The binder covered a mixed surface on a SnoaL-like domain-containing protein from Cutaneotrichosporon: one side of a helix, parts of the neighbouring strands, and the loops around them. Aromatic and aliphatic side chains lay there alongside charged ones.

Target sequence: MTNHNVSNINGDISPKISSLVQRLYSASDVGPAGHQHYVDLYAPDATLVMGPATFHGHDGILGWRQKGWEAVAGRTHICQGVFAGKNPNEVMMHGTVAYDMKDGTRKEGIEWAARLLTDGGDEPKIKFYQVFITQK

Starting nanobody sequence: EVQLVESGGGLVQPGGSLRLSCAASGFTISTYDMAWFRQAPGKEREFVAESILGFLTAYGASVVGRFTMSRDDSKNTVYLQMNSLRAEDTAVYYCAARAFTSKSKDYDYWGQGTLVTVSS

Predicted structure:
Amino acid sequence: MTNHNVSNINGDISPKISSLVQRLYSASDVGPAGHQHYVDLYAPDATLVMGPATFHGHDGILGWRQKGWEAVAGRTHICQGVFAGKNPNEVMMHGTVAYDMKDGTRKEGIEWAARLLTDGGDEPKIKFYQVFITQK
Amino acid sequence: EVQLVESGGGLVQPGGSLRLSCAASGFTISTYDMAWFRQAPGKEREFVAESILGFLTAYGASVVGRFTMSRDDSKNTVYLQMNSLRAEDTAVYYCAARAFTSKSKDYDYWGQGTLVTVSS
Repeated sequence: MTNHNVSNINGDISPKISSLVQRLYSASDVGPAGHQHYVDLYAPDATLVMGPATFHGHDGILGWRQKGWEAVAGRTHICQGVFAGKNPNEVMMHGTVAYDMKDGTRKEGIEWAARLLTDGGDEPKIKFYQVFITQK
Repeated sequence: EVQLVESGGGLVQPGGSLRLSCAASGFTISTYDMAWFRQAPGKEREFVAESILGFLTAYGASVVGRFTMSRDDSKNTVYLQMNSLRAEDTAVYYCAARAFTSKSKDYDYWGQGTLVTVSS
């Protein structure tokens, strides 16, 4: 079951950006049927950085979604904090993620941190999302 | 020129351990999925392990719990620690690489392989 477990929202973060963060982690946990919905959270020219890898635009981000689900049966993000950056369109987050692998194992307690920049529209889209994540 | 060179293969008794290495040259593994495959004589190539997007590792059902894959990007090398070896693990082991950004399921680069023989 995918959940929107986003907590500890700190600083002056607009309701629309807070909603976008909640939708991001909800969409992150939906499998391949949700790839297009996940991609639609991003501006067409957005940049996604996942660890050492960079993915550009909707096509690149879709490729990342497809690759990231090849060996994964399920994901559960817990976003433990959201913190306002200096700029109104910038937030920082941290939390954990658990993976149910298709090989039958489960990997949990994986810590991540992230920086997210949005465009300045009335319906904000992700322009830049960088995730720092470690292997265990 | 791109190369993947496996090493560490050899003869080992059942229940033993062996560590394989795969050194890459001509590219940096830091943005590549790296994988181990094996092929026993007369059999189809079998998936063994994959390091995915630099932070996930997946294993074939026949080896999960016994083999551990790791990577050291600073040495441009991946490893396969093989424990509790069985006769059915006898095979030529291949290292393979595919860019994180590749949309293909095919691997771009393959090593020549290293032979592991598990016998009493």

Nothing was measured at the bench, and all structures and outcomes here came from computational prediction. Residues are numbered sequentially along each chain, not by an antibody scheme.

In the starting model, binder D33 in CDR1 formed a salt bridge with target K67, which also hydrogen-bonded to the CDR3 backbone at A99 and F100. Binder T31 and F100 rested against target P52. In CDR2, binder L53 met target W64, while binder F55 and L56 lay against target Y99. This design served as the current lead at the outset, and each variant was built from, and compared with, the lead of its time.

The first variant combined G to L at position 54 with L to N at position 56, both in CDR2. Predicted binding was far weaker. Binder G54 had only grazed target Q135, whereas L56 had nestled against target Y99 and M101. The variant could not be placed reliably on the target, so its contacts were unknown. Crowding at the former glycine or the loss of a hydrophobic side chain could each have been responsible.

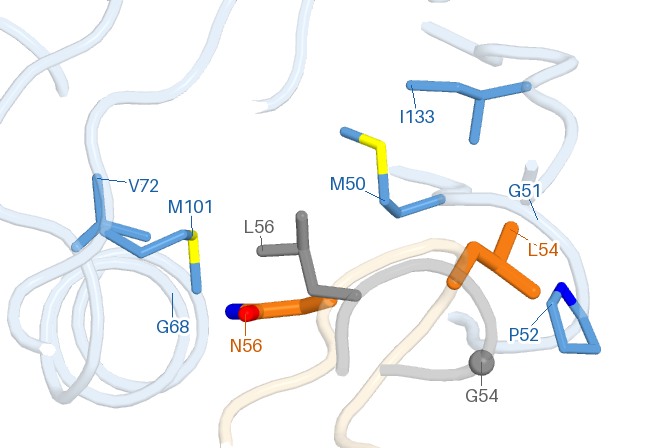
G to L at position 54 and L to N at position 56, laid onto the earlier pose near target P52, V72, M101 and I133, with old side chains gray, new ones orange and target residues blue. Each close-up shows one of several predicted models, with close polar atoms joined by dashes; some don't hold up in repeat predictions, and the text doesn't count them.

In CDR3, S to K at position 102 together with K to G at position 105 was predicted to be neutral. Binder residue 102 went from a faint contact with target K67 to a backbone hydrogen bond, and residue 105 stayed marginal to target E70. Binder D33 and I52 gained packing with K67, but binder T101 lost it with target F55. These shifts may have cancelled out, and the pair was not kept.

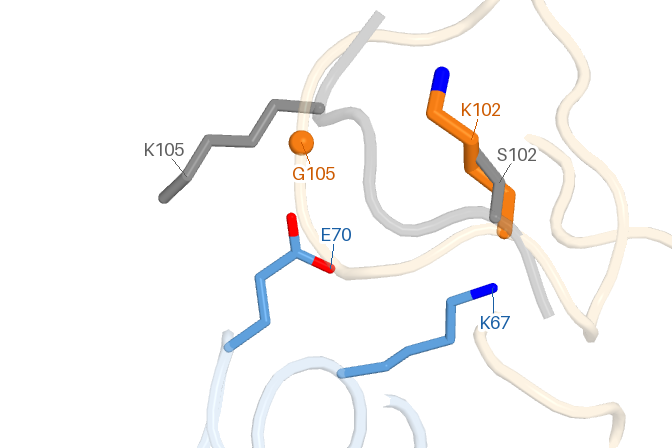
S to K at position 102 and K to G at position 105, shown with target K67 and E70.

S to D at position 30, in CDR1, left predicted binding about the same. Both serine and aspartate only brushed target P52. A short, charged side chain apparently found little to work with there, and the lead kept its serine.

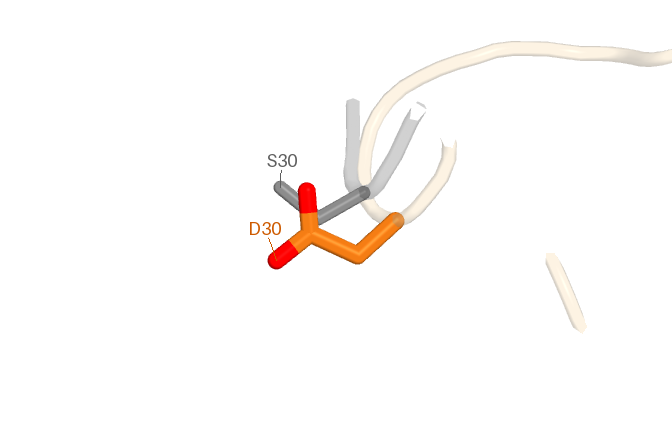
S to D at position 30, with no target residue near enough to be drawn.

With T to W at position 57, in CDR2, predicted binding was weaker. The threonine had sat at the fringe of target M101 and K107. Tryptophan added glancing contacts with target D103 and Q135 but settled against none of them, which suggested that this edge offered no pocket for a large ring.

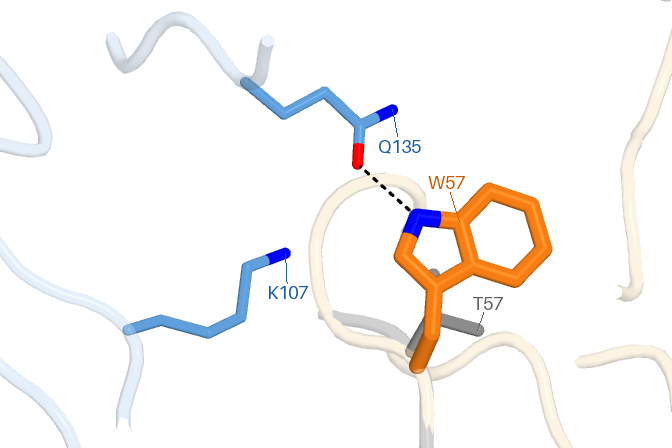
T to W at position 57, beside target K107 and Q135.

L to M at position 53, also in CDR2, was predicted to be neutral. Leucine had lain against target W64 and K67, and methionine retained only W64. One flexible hydrophobic side chain seemed to serve about as well as the other, so the lead stood.

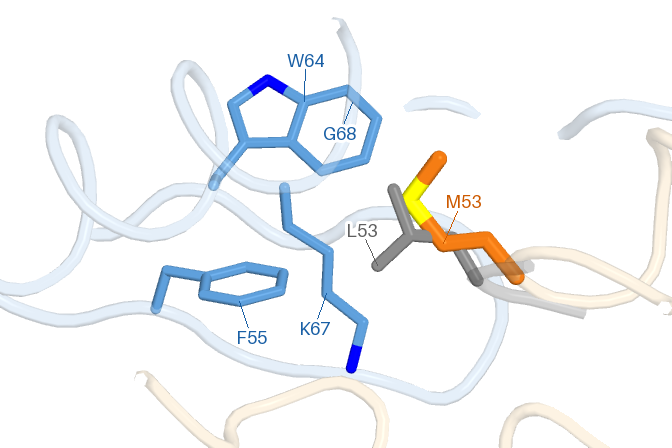
L to M at position 53, with target F55, W64, K67 and G68.

The next variant paired A to H at position 58, in CDR2, with F to M at position 100, in CDR3. Its predicted binding was stronger. Alanine had hardly reached the target, whereas histidine pressed against target A71 and D103. Methionine preserved the phenylalanine's contacts with target P52 and A53 and its backbone hydrogen bond to K67. Binder I52 also closed onto target K67, and binder L56 onto target G68 and V72. The gain could not be assigned to either mutation alone, and both entered the current lead.

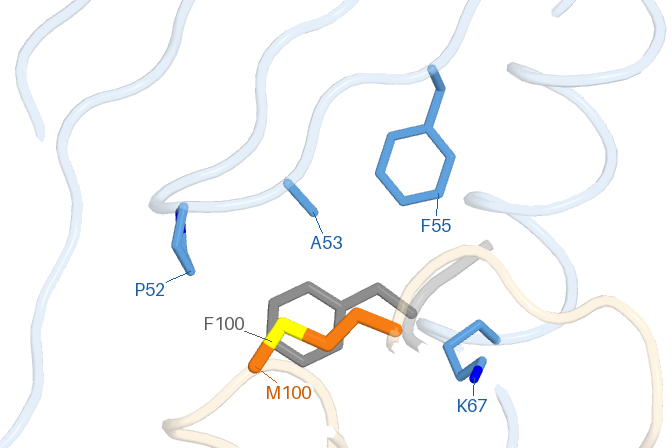
F to M at position 100, surrounded by target P52, A53, F55 and K67.

S to R at position 30 was predicted to be beneficial. Arginine lay firmly against target P52, which serine had only skimmed, although binder L56 lost its contact with target G68. Since the short aspartate had made no difference, reach was a plausible explanation: arginine's methylene groups can cover a proline ring while its charge stays exposed to water. R30 was carried forward.

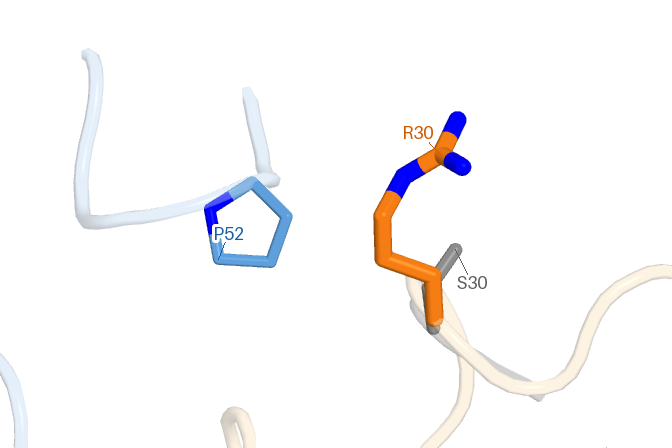
S to R at position 30, next to target P52.

Changing D to H at position 33, in CDR1, made predicted binding weaker. Histidine still touched target K67, but the aspartate's salt bridge was gone. Binder E50 formed a replacement bridge and binder R98 moved against K67, yet the backbone hydrogen bonds from binder A99 and M100 to that lysine disappeared, as did the contact of binder L56 with target V72. The aspartate probably helped to hold K67 in register with CDR3, and it stayed.

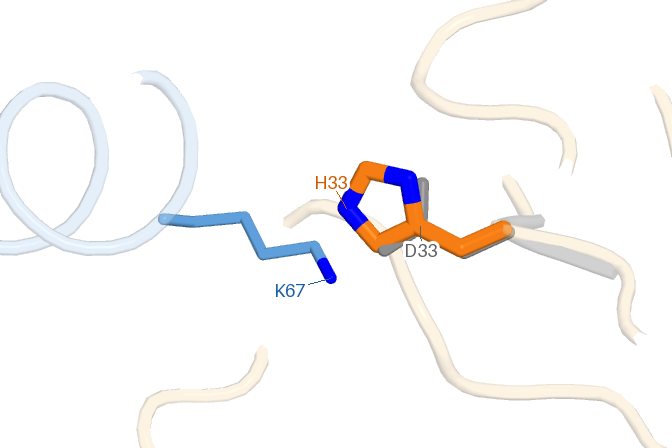
D to H at position 33, facing target K67.

M to S at position 100 was predicted to be deleterious. Serine kept the backbone hydrogen bond to target K67 but gave up the packing with target P52 and A53. Binder L53 also parted from target W64, and binder A99 lost its hydrogen bond to K67. Phenylalanine and methionine had both covered the proline and alanine, so this position appeared to need a sizeable nonpolar side chain.

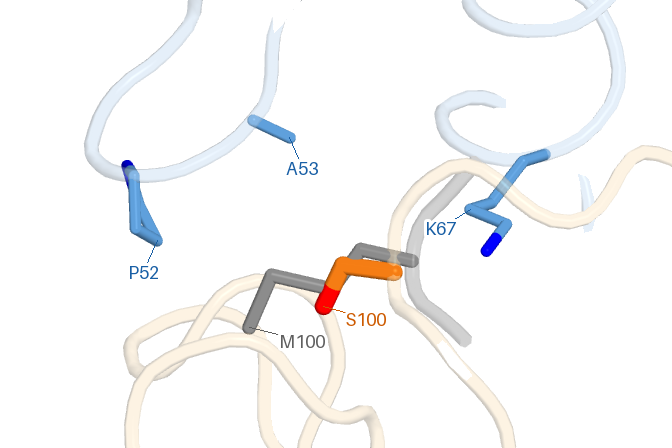
M to S at position 100, with target P52, A53 and K67.

For F to M at position 55, in CDR2, predicted binding was essentially unchanged. The binder's phenylalanine had contacted target Y99 and I133. Methionine kept I133 and traded Y99 for Q135, while binder L56 regained target G68. An aromatic ring therefore seemed dispensable if another hydrophobic group took its place, though the lead retained phenylalanine.

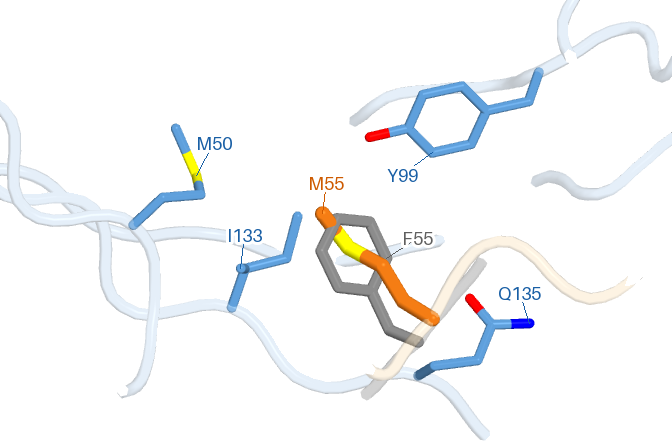
F to M at position 55 of the binder, among target M50, Y99, I133 and Q135.

H to Q at position 58 was then combined with K to N at position 103, in CDR3, and predicted binding was weaker. Glutamine rested on target A71 just as histidine had. Binder residue 103 merely swapped a slight contact with target D59 for one with target G63. The contacts did not explain the decline, and the two mutations were not tested separately.

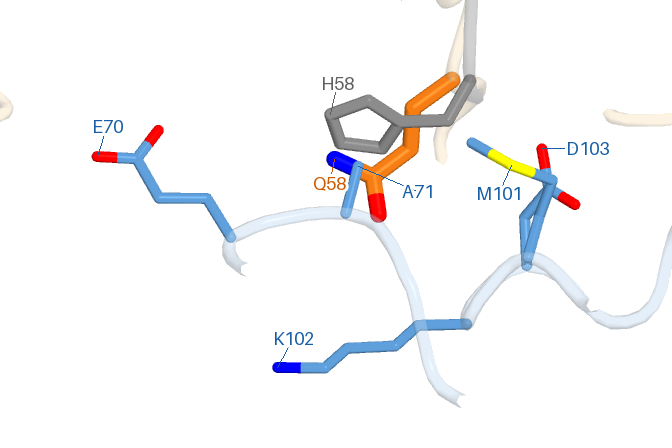
H to Q at position 58, near target E70, A71, M101 and D103.

A to L at position 99, in CDR3, was predicted to be neutral. Either residue hydrogen-bonded to target K67 through its backbone, an interaction that needs no particular side chain. The larger leucine found no new partner and was not adopted.

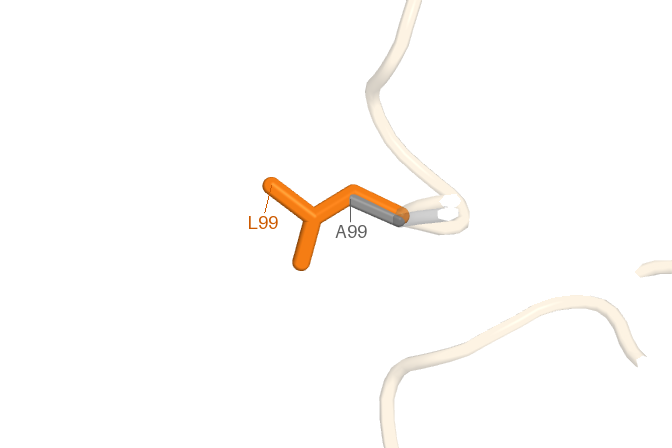
A to L at position 99, where no target residue lay close enough to be drawn.

Predicted binding also held steady with T to A at position 57. Threonine had been loosely adjacent to target M101, D103 and K107. Alanine made a backbone hydrogen bond to K107, while binder L56 lost target V72. Taken with the tryptophan variant, this suggested that a small side chain was sufficient here and bulk a liability. Threonine remained.

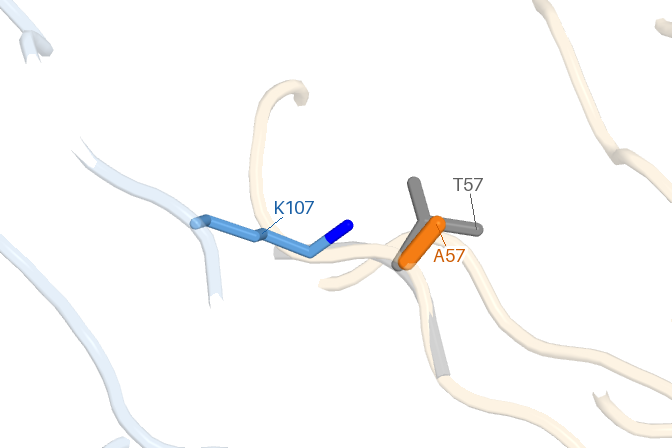
T to A at position 57, alongside target K107.

L to F at position 53 gave stronger predicted binding. In the current lead, leucine leaned only on target W64, whereas phenylalanine engaged target F55, W64, K67 and G68. Binder F55 also picked up target Q135 and binder K105 formed a salt bridge with target E70, although binder L56 lost target V72. A broad, flat ring probably filled this partly aromatic hollow more completely than leucine or methionine could. F53 joined the lead.

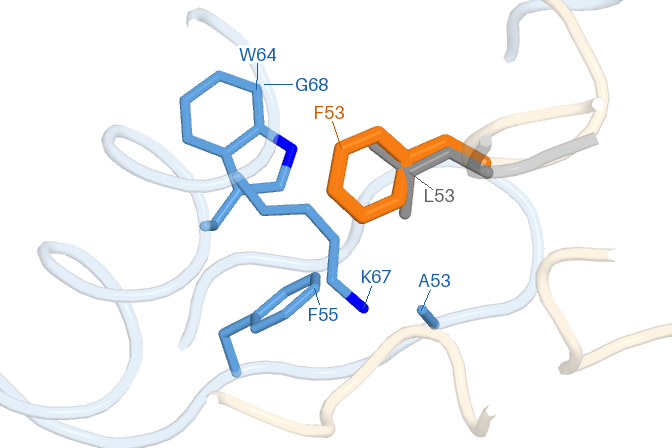
L to F at position 53, with target A53, F55, W64, K67 and G68.

G to R at position 54 was predicted to be strongly deleterious. Glycine had scarcely met target Q135, and arginine lay against target P52 instead. Binder L56 gained packing with target V72 and M101, and binder K105 with target E70, while binder K103 lost a hydrogen bond to the backbone of target D59. These changes hardly accounted for so large a drop. Both variants that replaced this glycine fared very poorly, so CDR2 may have needed its small size or its unusual backbone freedom.

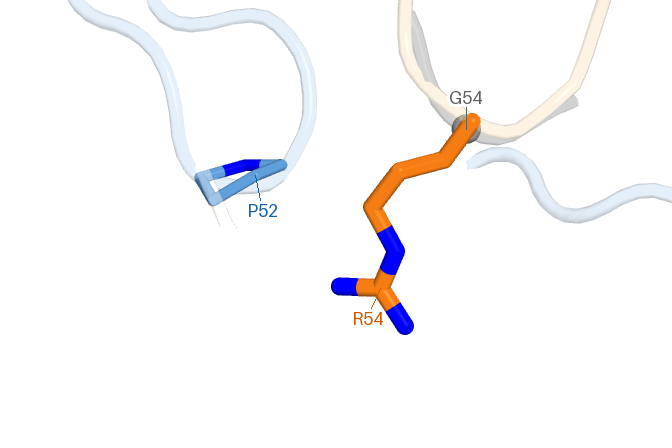
G to R at position 54, beside target P52.

The best design overall carried S to R at position 30, L to F at position 53, A to H at position 58 and F to M at position 100. Its predicted binding was far stronger than that of the starting nanobody, though the modelled interface was only moderately confident.

Final sequence: EVQLVESGGGLVQPGGSLRLSCAASGFTIRTYDMAWFRQAPGKEREFVAESIFGFLTHYGASVVGRFTMSRDDSKNTVYLQMNSLRAEDTAVYYCAARAMTSKSKDYDYWGQGTLVTVSS

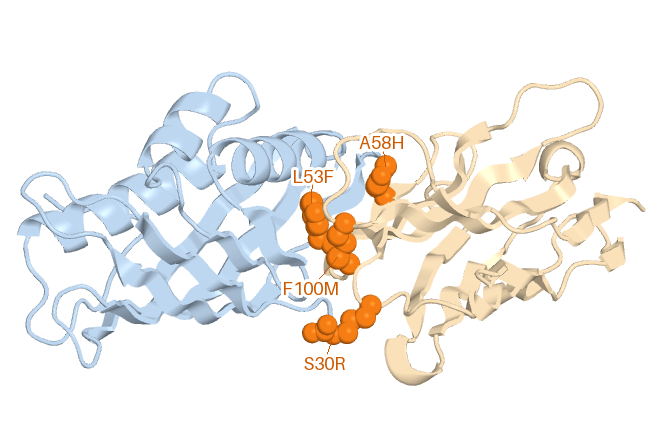
The final complex, with the target pale blue, the binder pale orange and the side chains that differ from the start as orange spheres.

On this target, the predictions favored a binder that held target K67 with an aspartate at position 33 and with hydrogen bonds from the CDR3 backbone, and that covered the nonpolar patches around it. That meant an aromatic ring at binder position 53 against target F55 and W64, a sizeable hydrophobic side chain at position 100 over target P52 and A53, and a long one such as arginine at position 30 reaching P52. Phenylalanine or methionine suited binder position 55 near target I133. Leucine at position 56, by target Y99, and histidine at position 58, by target A71, belonged to the favored design, though neither was tested alone. The predictions argued against replacing binder G54, putting a bulky ring at position 57, shrinking position 100 to a small polar residue, or giving up the negative charge at position 33.